# Tuning a nanobody against ribosomal protein bS6

The target was bS6 from Actinomycetota, a protein of the small ribosomal subunit. The site covered a face of its beta sheet, where hydrophobic and charged side chains mingle, plus nearby loops and a helix near the C-terminus. All structures and outcomes here were predicted by computer, and none was tested experimentally.

Target sequence: MKRPYEVVLIIDSALDEETIKSTLDKTTDLVKAQGGLVGRVEKWGRKRFAYELKNRLEGYYAIVELDAEPEVVAELDRVLSITDEVLRHKIIRTPEPSSKQKAAAKSVSESVA

Starting nanobody: QVQLVESGGGSVQAGGSLRLSCAASGKVLLIYAVGWFRQAPGKEREGVAALRAHTGETYYADSVKGRFTVSLDNAKNTVYLQMNSLKPEDTALYYCAAKIVILDEDEELVLERYWGQGTQVTVSA

The two are predicted to dock like this:
Amino acid sequence: MKRPYEVVLIIDSALDEETIKSTLDKTTDLVKAQGGLVGRVEKWGRKRFAYELKNRLEGYYAIVELDAEPEVVAELDRVLSITDEVLRHKIIRTPEPSSKQKAAAKSVSESVA
Amino acid sequence: QVQLVESGGGSVQAGGSLRLSCAASGKVLLIYAVGWFRQAPGKEREGVAALRAHTGETYYADSVKGRFTVSLDNAKNTVYLQMNSLKPEDTALYYCAAKIVILDEDEELVLERYWGQGTQVTVSA
Repeated sequence: MKRPYEVVLIIDSALDEETIKSTLDKTTDLVKAQGGLVGRVEKWGRKRFAYELKNRLEGYYAIVELDAEPEVVAELDRVLSITDEVLRHKIIRTPEPSSKQKAAAKSVSESVA
Repeated sequence: QVQLVESGGGSVQAGGSLRLSCAASGKVLLIYAVGWFRQAPGKEREGVAALRAHTGETYYADSVKGRFTVSLDNAKNTVYLQMNSLKPEDTALYYCAAKIVILDEDEELVLERYWGQGTQVTVSA
């Protein structure tokens, strides 16, 4: 059963824009090739770190929304862990998206929980 | 360590406005989601407003929809709650909460939830 996830990517910002784009494309292409659905890709751009990470003071932040089976997510996690262009990643399982915003107070709780 | 600090509470007459702030300090890599909760005396804590940082998507309790606006200044790691057309029933202790991406002691990304201590809002008739 496909489930909603969001992937936080911190990509080496010293790379040129073409390489950063291809790294993002590699991520989304892997999900699609494995039968997952890719949603919104939010490119936050270069952001300074509060502290040094892998000898970098900044990174390129992106968040990728996806809907995929757990096996696809496990493979993505593995591939991102060995992708040199990706300084760090985190795959977050998100609450089921509410197209109707069931009880608004409940949605607020779910959004931060 | 990350710490959330609310400010901007106070007393106001019905129909008035207040703006709450919630500043996140410390080793913040990314604010993922933020929310405002409130608790009135003798009542259970309830969600008021939330914002998903990367999408800009907002959620509001029905009781505040159209009157309250949540926003985030990513450069300052500060969350705001603009409260307009205040009513006596809005009187409560208001808390901010945030899910924040940090590095743990093994330098792995983790998503952690933080709570502020709260700021009092009192609305008189």

Numbering is sequential along each chain, with no antibody scheme. Every mutation was made in the nanobody, and each trial was compared with the template, the best design up to that point.

## Trial 1: Y32V

Y32V made predicted binding much stronger and gave a new template. In CDR1, Tyr32 had hydrogen-bonded to the target's Glu6 and touched Ile92, whereas the smaller valine met Ile63. The nanobody also moved, and its Arg52 gained a salt bridge to the target's Glu42, despite nearing the like-charged Arg40. Removing the ring may have allowed a better overall fit.

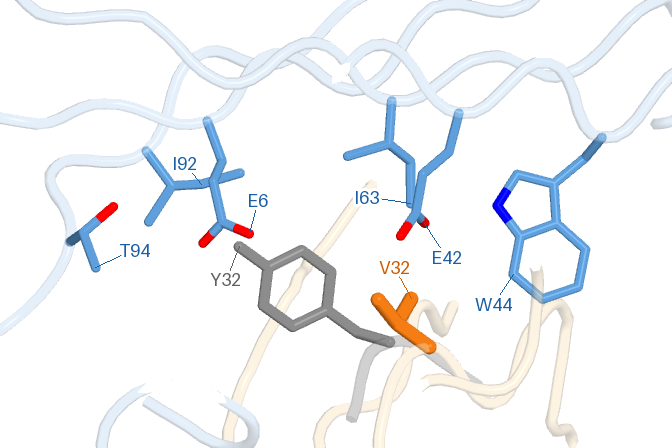
Y32V near the target's Glu6, Ile63 and Ile92, with the old side chain gray, the new one orange and target residues blue. Throughout, dashed lines are the polar contacts of just the one model drawn; only those that persist from model to model count as bonds in the text.

## Trial 2: L30F + K99A

L30F + K99A was computed to be highly unfavorable, and no reliable complex emerged. Leu30 in CDR1 had rested against the target's Trp44, Lys47 and Tyr61. Lys99 in CDR3 had linked the target's Glu6 to the backbone of Ala113, which alanine cannot do. Either mutation could have been responsible.

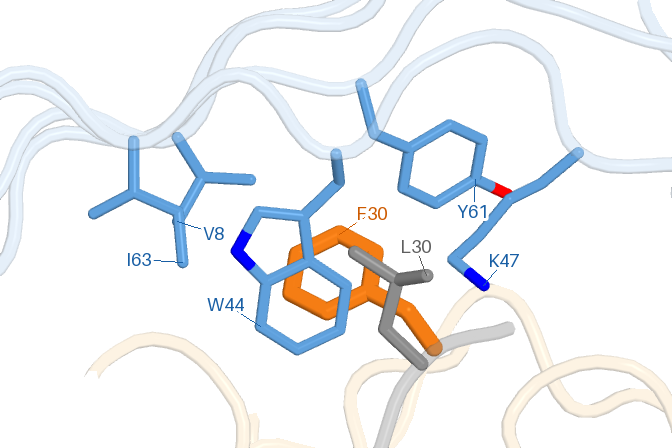
L30F near the target's Trp44, Lys47 and Tyr61.

## Trial 3: V32M + A50V

With V32M + A50V, predicted binding was weaker. Met32 kept the contact with the target's Ile63, and CDR2's Val50 reached Val112 as well as Val108 on the target helix. However, the nanobody's Phe37, Tyr59 and Lys99 lost contacts at that end of the target, suggesting that added bulk disturbed the fit.

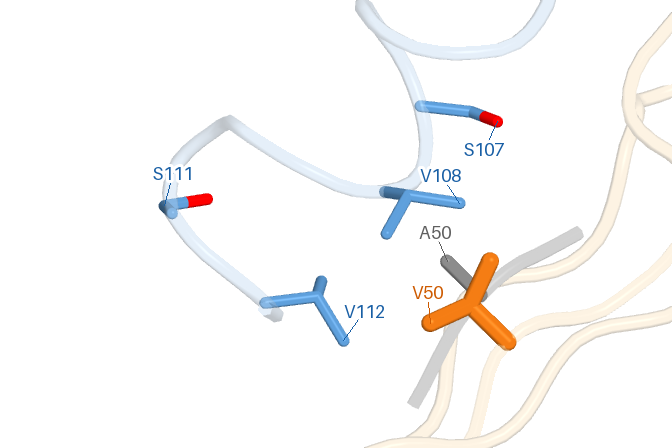
A50V beside the target's Val108 and Val112.

## Trial 4: L29F + L111I

L29F + L111I weakened predicted binding sharply. In CDR1, Phe29 kept the target's Phe49 but traded Leu57 for Tyr61. In CDR3, Ile111 touched the target's Glu6, Val8 and Ile92, as leucine had. The nanobody's Val101 and Leu109 lost sheet contacts while its Arg113 gained a salt bridge, so the contacts did not readily explain so large a drop.

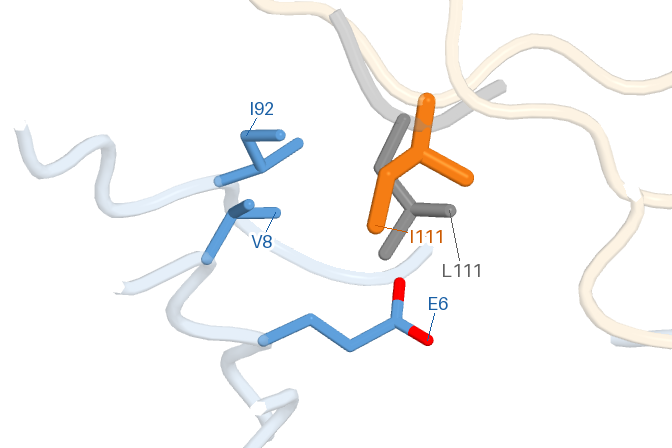
L111I beside the target's Glu6, Val8 and Ile92.

## Trial 5: L111T

L111T was computed to be unfavorable. Threonine held on to the target's Ile92 but lost Glu6 and Val8. Shorter and more polar than leucine, it probably covered this part of the sheet less well.

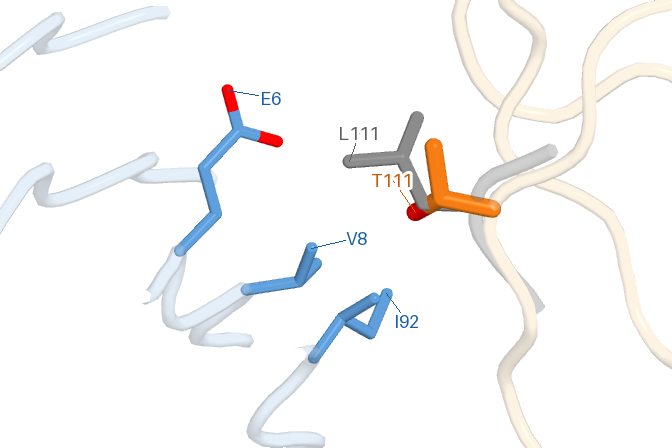
L111T beside the target's Glu6, Val8 and Ile92.

## Trial 6: V101W

Predicted binding was far weaker with V101W. Val101 in CDR3 had lain against the target's Val8, but the tryptophan variant could not be placed with confidence. Its large ring may have found no room against the sheet.

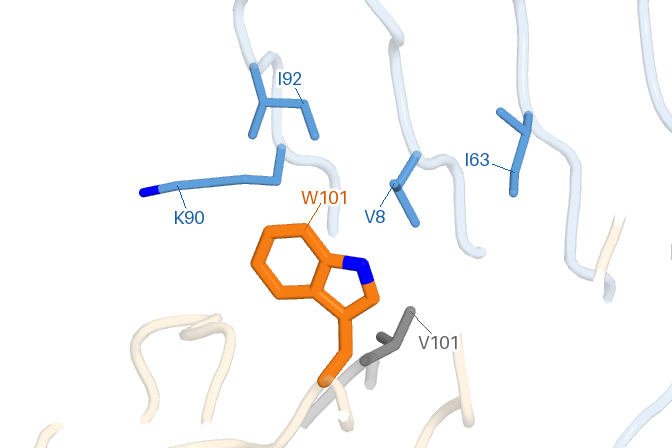
V101W near the target's Val8, Ile63 and Ile92.

## Trial 7: Y59H

Y59H left predicted binding essentially unchanged, so the template stayed. In CDR2, tyrosine had touched the target's Ser111, while histidine touched Ser107 and Val108 on the same helix. One set of contacts apparently made up for the other.

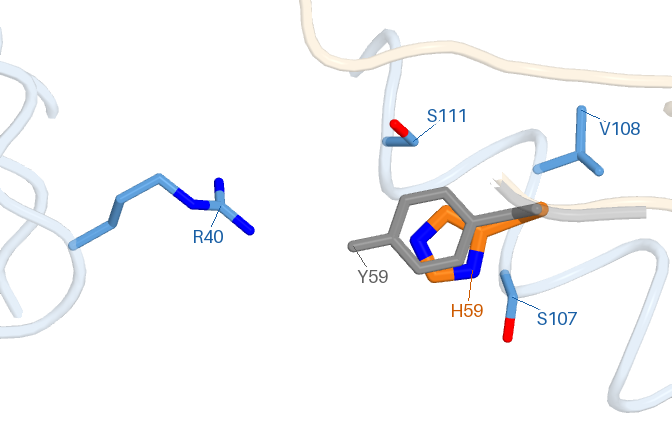
Y59H beside the target's Ser107, Val108 and Ser111.

## Trial 8: H54Y + K99L

H54Y + K99L was computed to be strongly unfavorable and left the binding arrangement uncertain. His54 in CDR2 had lain along the target's Glu42, Lys43 and Trp44, hydrogen-bonding to the Lys43 backbone. Tyrosine added bulk there, while Leu99 removed the charge that paired with the target's Glu6. Both Lys99 replacements had now fared badly, though neither was tested alone.

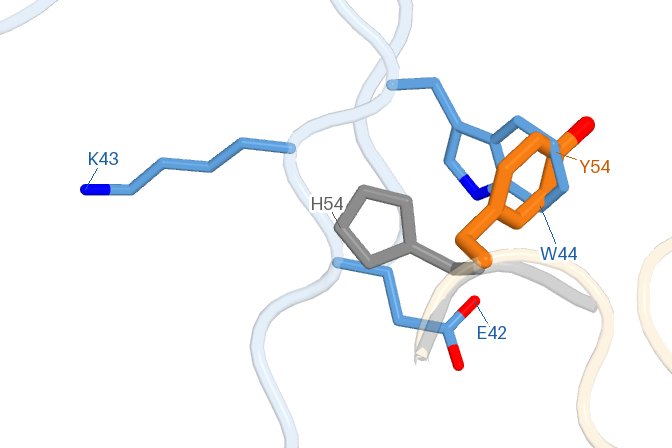
H54Y, laid onto the earlier design's pose, beside the target's Glu42, Lys43 and Trp44.

## Trial 9: A97R + L109Q

A97R + L109Q was computed to be about neutral and was not kept. At the base of CDR3, Arg97 turned a glancing contact with the target's Val112 into a backbone hydrogen bond. Further along, Gln109 kept the target's Ile10 and hydrogen-bonded to Tyr61 and Arg88, but gave up Val8, His89 and Lys90. Polar gains may have offset the lost packing.

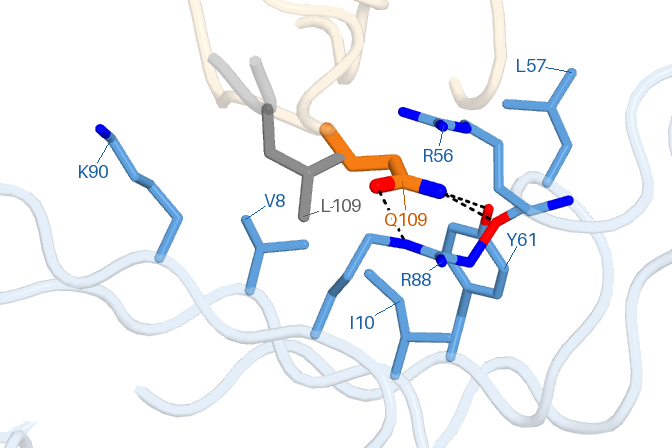
L109Q among the target's Val8, Ile10, Tyr61 and Arg88.

## Trial 10: A50V + L109V

Predicted binding hardly moved with A50V + L109V, and the template was retained. Val50 extended its reach from the target's Val108 to Ser111 and Val112, while the shorter Val109 kept only Ile10 and Arg88. The nanobody's Arg113 also gained a salt bridge to the target's Glu6, perhaps helping to balance the losses.

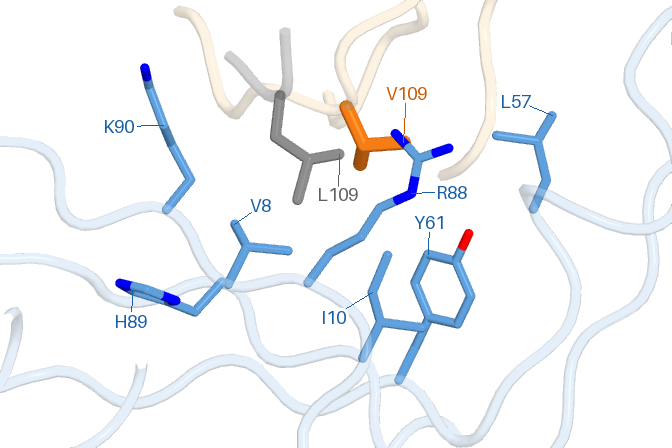
L109V beside the target's Val8, Ile10 and Arg88.

## Trial 11: V101D + E107D

V101D + E107D greatly weakened predicted binding, leaving no dependable model of the complex. Asp101 put a charge where valine had met the target's hydrophobic Val8, a likely penalty. Asp107 shortened a CDR3 residue that had touched the target's Lys54 and bonded through its backbone to Arg88. Their effects could not be separated.

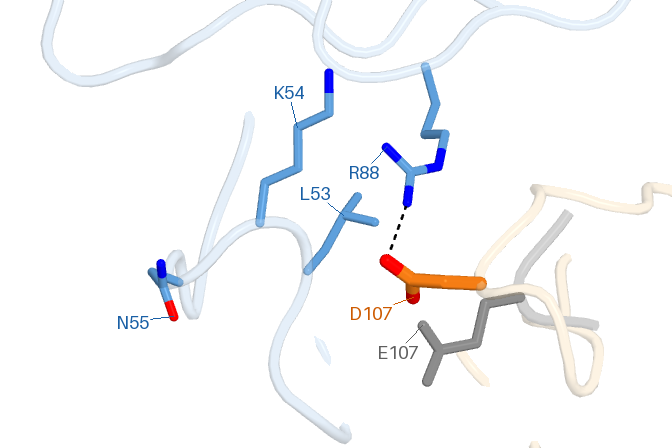
E107D near the target's Lys54 and Arg88.

## Trial 12: V101L

V101L was computed to be favorable and was carried forward. Leucine kept the target's Val8 and also reached Tyr61, while the contact with Ile63 passed from the nanobody's Val32 to its Leu111. One extra carbon seemed to fill the space without the crowding suspected for tryptophan.

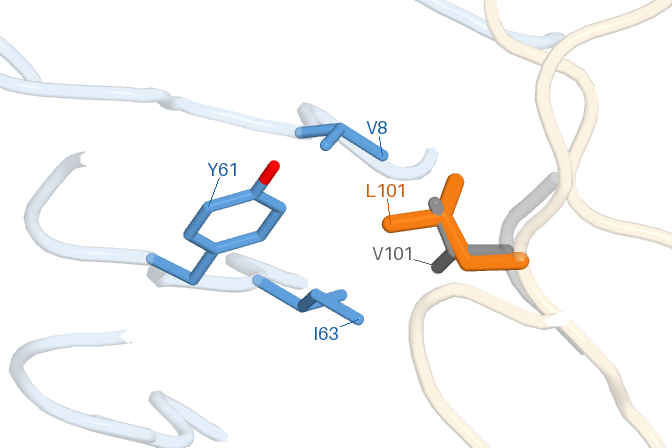
V101L beside the target's Val8, Tyr61 and Ile63.

## Trial 13: L111S

L111S made predicted binding much weaker. Leu111 had touched the target's Ile63 in this template, but with serine the complex could not be modelled reliably. A small polar side chain probably left the hydrophobic surface poorly covered.

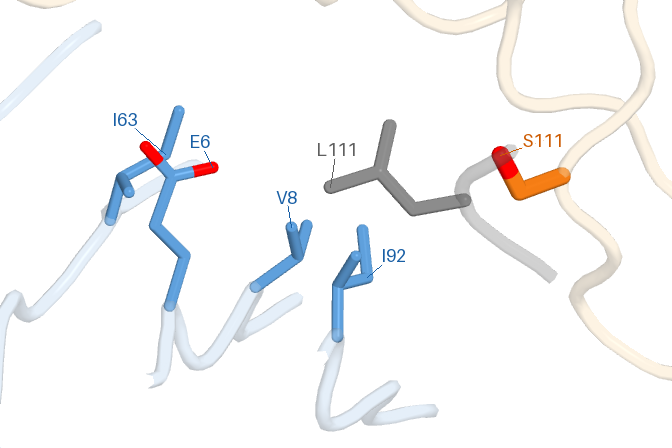
L111S near the target's Val8, Ile63 and Ile92.

## Trial 14: G26V + H54N

Predicted binding was stronger with G26V + H54N, and both joined the template. Position 26 in CDR1 made no lasting contact with the target before or after. Asn54 preserved histidine's hydrogen bond to the target's Lys43 backbone and stayed against Glu42 and Trp44. Elsewhere, the nanobody's Leu29 gained the target's Tyr61, and its Glu107 formed a salt bridge with Arg88. Neither mutation could be credited alone.

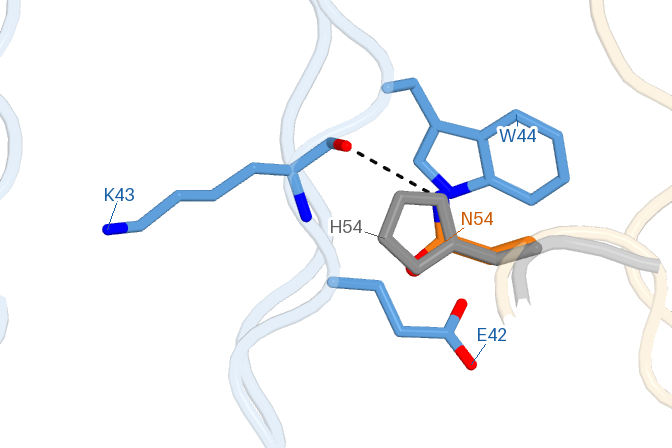
H54N beside the target's Glu42, Lys43 and Trp44.

## Trial 15: L111V

L111V was computed to be unfavorable. Like threonine earlier, valine kept the target's Ile92 and lost Val8. Since valine is nonpolar, this suggested that leucine's reach mattered as well as its hydrophobicity.

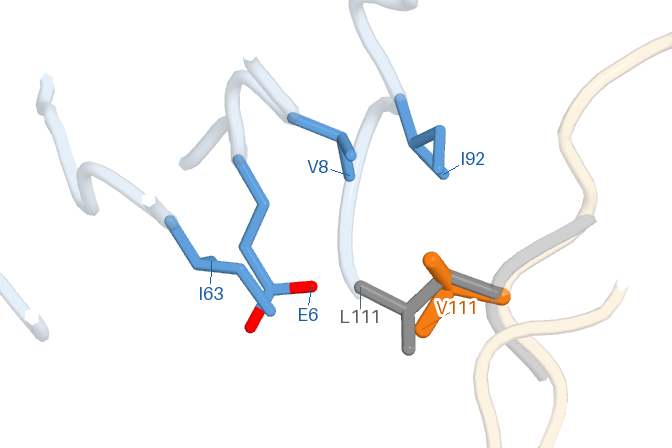
L111V beside the target's Val8 and Ile92.

## Trial 16: L109S

With L109S, predicted binding fell steeply. Leucine had covered the target's Val8, Ile10 and Lys90, whereas serine only grazed Lys90. Glutamine and valine, each tolerated alongside another mutation, had both kept Ile10, so serine was probably too small.

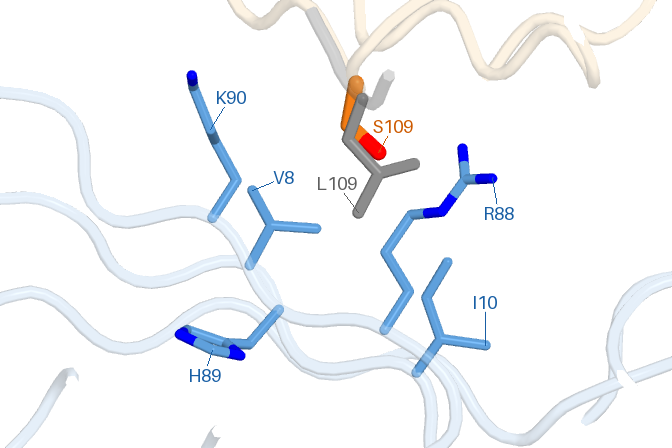
L109S beside the target's Val8, Ile10 and Lys90.

## Trial 17: L30F

On its own, L30F gave weaker predicted binding. The ring kept the target's Trp44 and Tyr61 and exchanged Lys47 for Phe49 and Ile63. However, the nanobody's Leu29 lost the target's Tyr61, and its Glu107 lost the Arg88 salt bridge. The extra bulk may have cost more elsewhere than it gained locally.

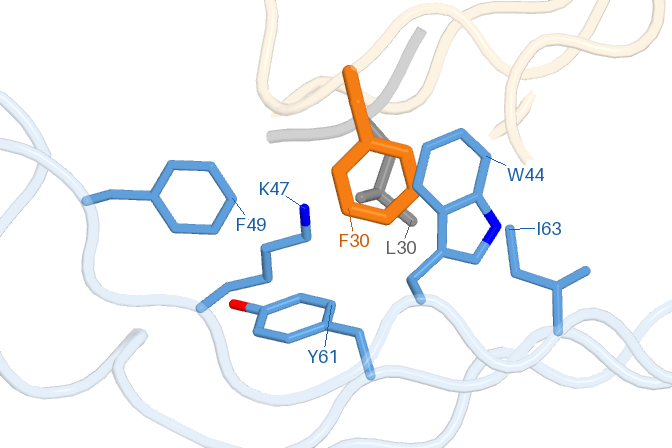
L30F among the target's Trp44, Phe49, Tyr61 and Ile63.

## Trial 18: L101W + E107Q

L101W + E107Q was computed to be very unfavorable, with no trustworthy placement of the nanobody. Tryptophan replaced the leucine lying against the target's Val8 and Tyr61, and glutamine removed the charge that paired with Arg56 and Arg88. Tryptophan had already done poorly here alone, so the cost of E107Q remained unknown.

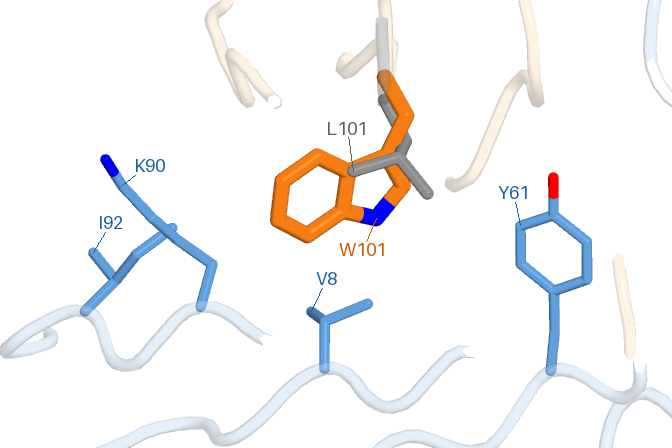
L101W near the target's Val8 and Tyr61.

## Trial 19: L30K

Predicted binding was far weaker with L30K. Lysine kept the target's Trp44 but lost Lys47 and Tyr61, and neighboring Leu29 also lost Tyr61. A positive charge probably suited neither the aromatic patch nor the target's nearby Lys47.

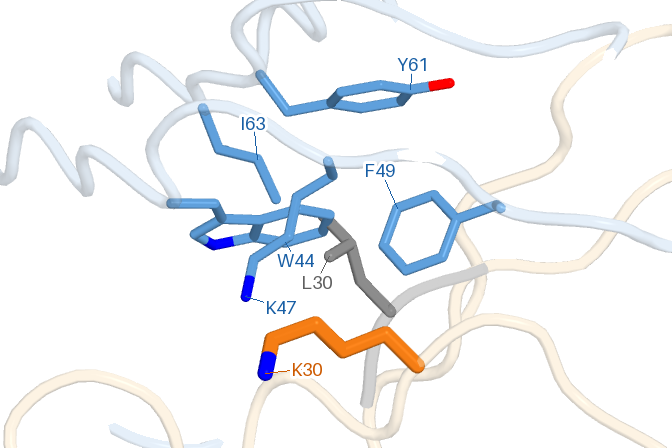
L30K beside the target's Trp44, Lys47 and Tyr61.

## What bS6 wants from a binder

The best design carried G26V + Y32V + H54N + V101L. It had a confidently modelled interface and much stronger predicted binding than the starting nanobody.

Final nanobody: QVQLVESGGGSVQAGGSLRLSCAASVKVLLIVAVGWFRQAPGKEREGVAALRANTGETYYADSVKGRFTVSLDNAKNTVYLQMNSLKPEDTALYYCAAKILILDEDEELVLERYWGQGTQVTVSA

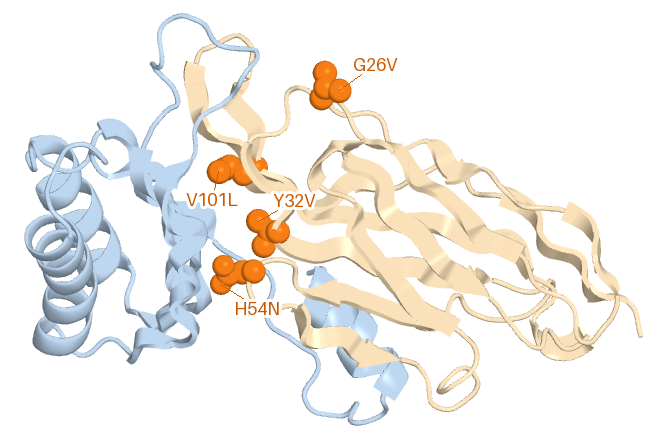
The final complex, with the target pale blue, the nanobody pale orange and side chains that differ from the start as orange spheres.

The predictions favored medium-sized hydrophobic side chains across the sheet. The nanobody's Leu101, Leu109 and Leu111 surrounded the target's Val8, reaching Tyr61, Ile10 and Ile92 respectively. Its Leu29 and Leu30 covered the aromatic patch of Trp44, Phe49 and Tyr61, and position 32 did better with valine than with tyrosine.

Around that core, the favored design used a compact Asn54 to hydrogen-bond to the target's backbone. The nanobody's Lys99, Arg52 and Glu107 paired with the target's Glu6, Glu42 and Arg56/Arg88 respectively, although these charges were never tested singly. Positions facing the helix, such as 59, appeared more forgiving.

The predictions argued against larger rings at nanobody positions 30 and 101, lysine at 30, serine at 109 and any shorter side chain at 111.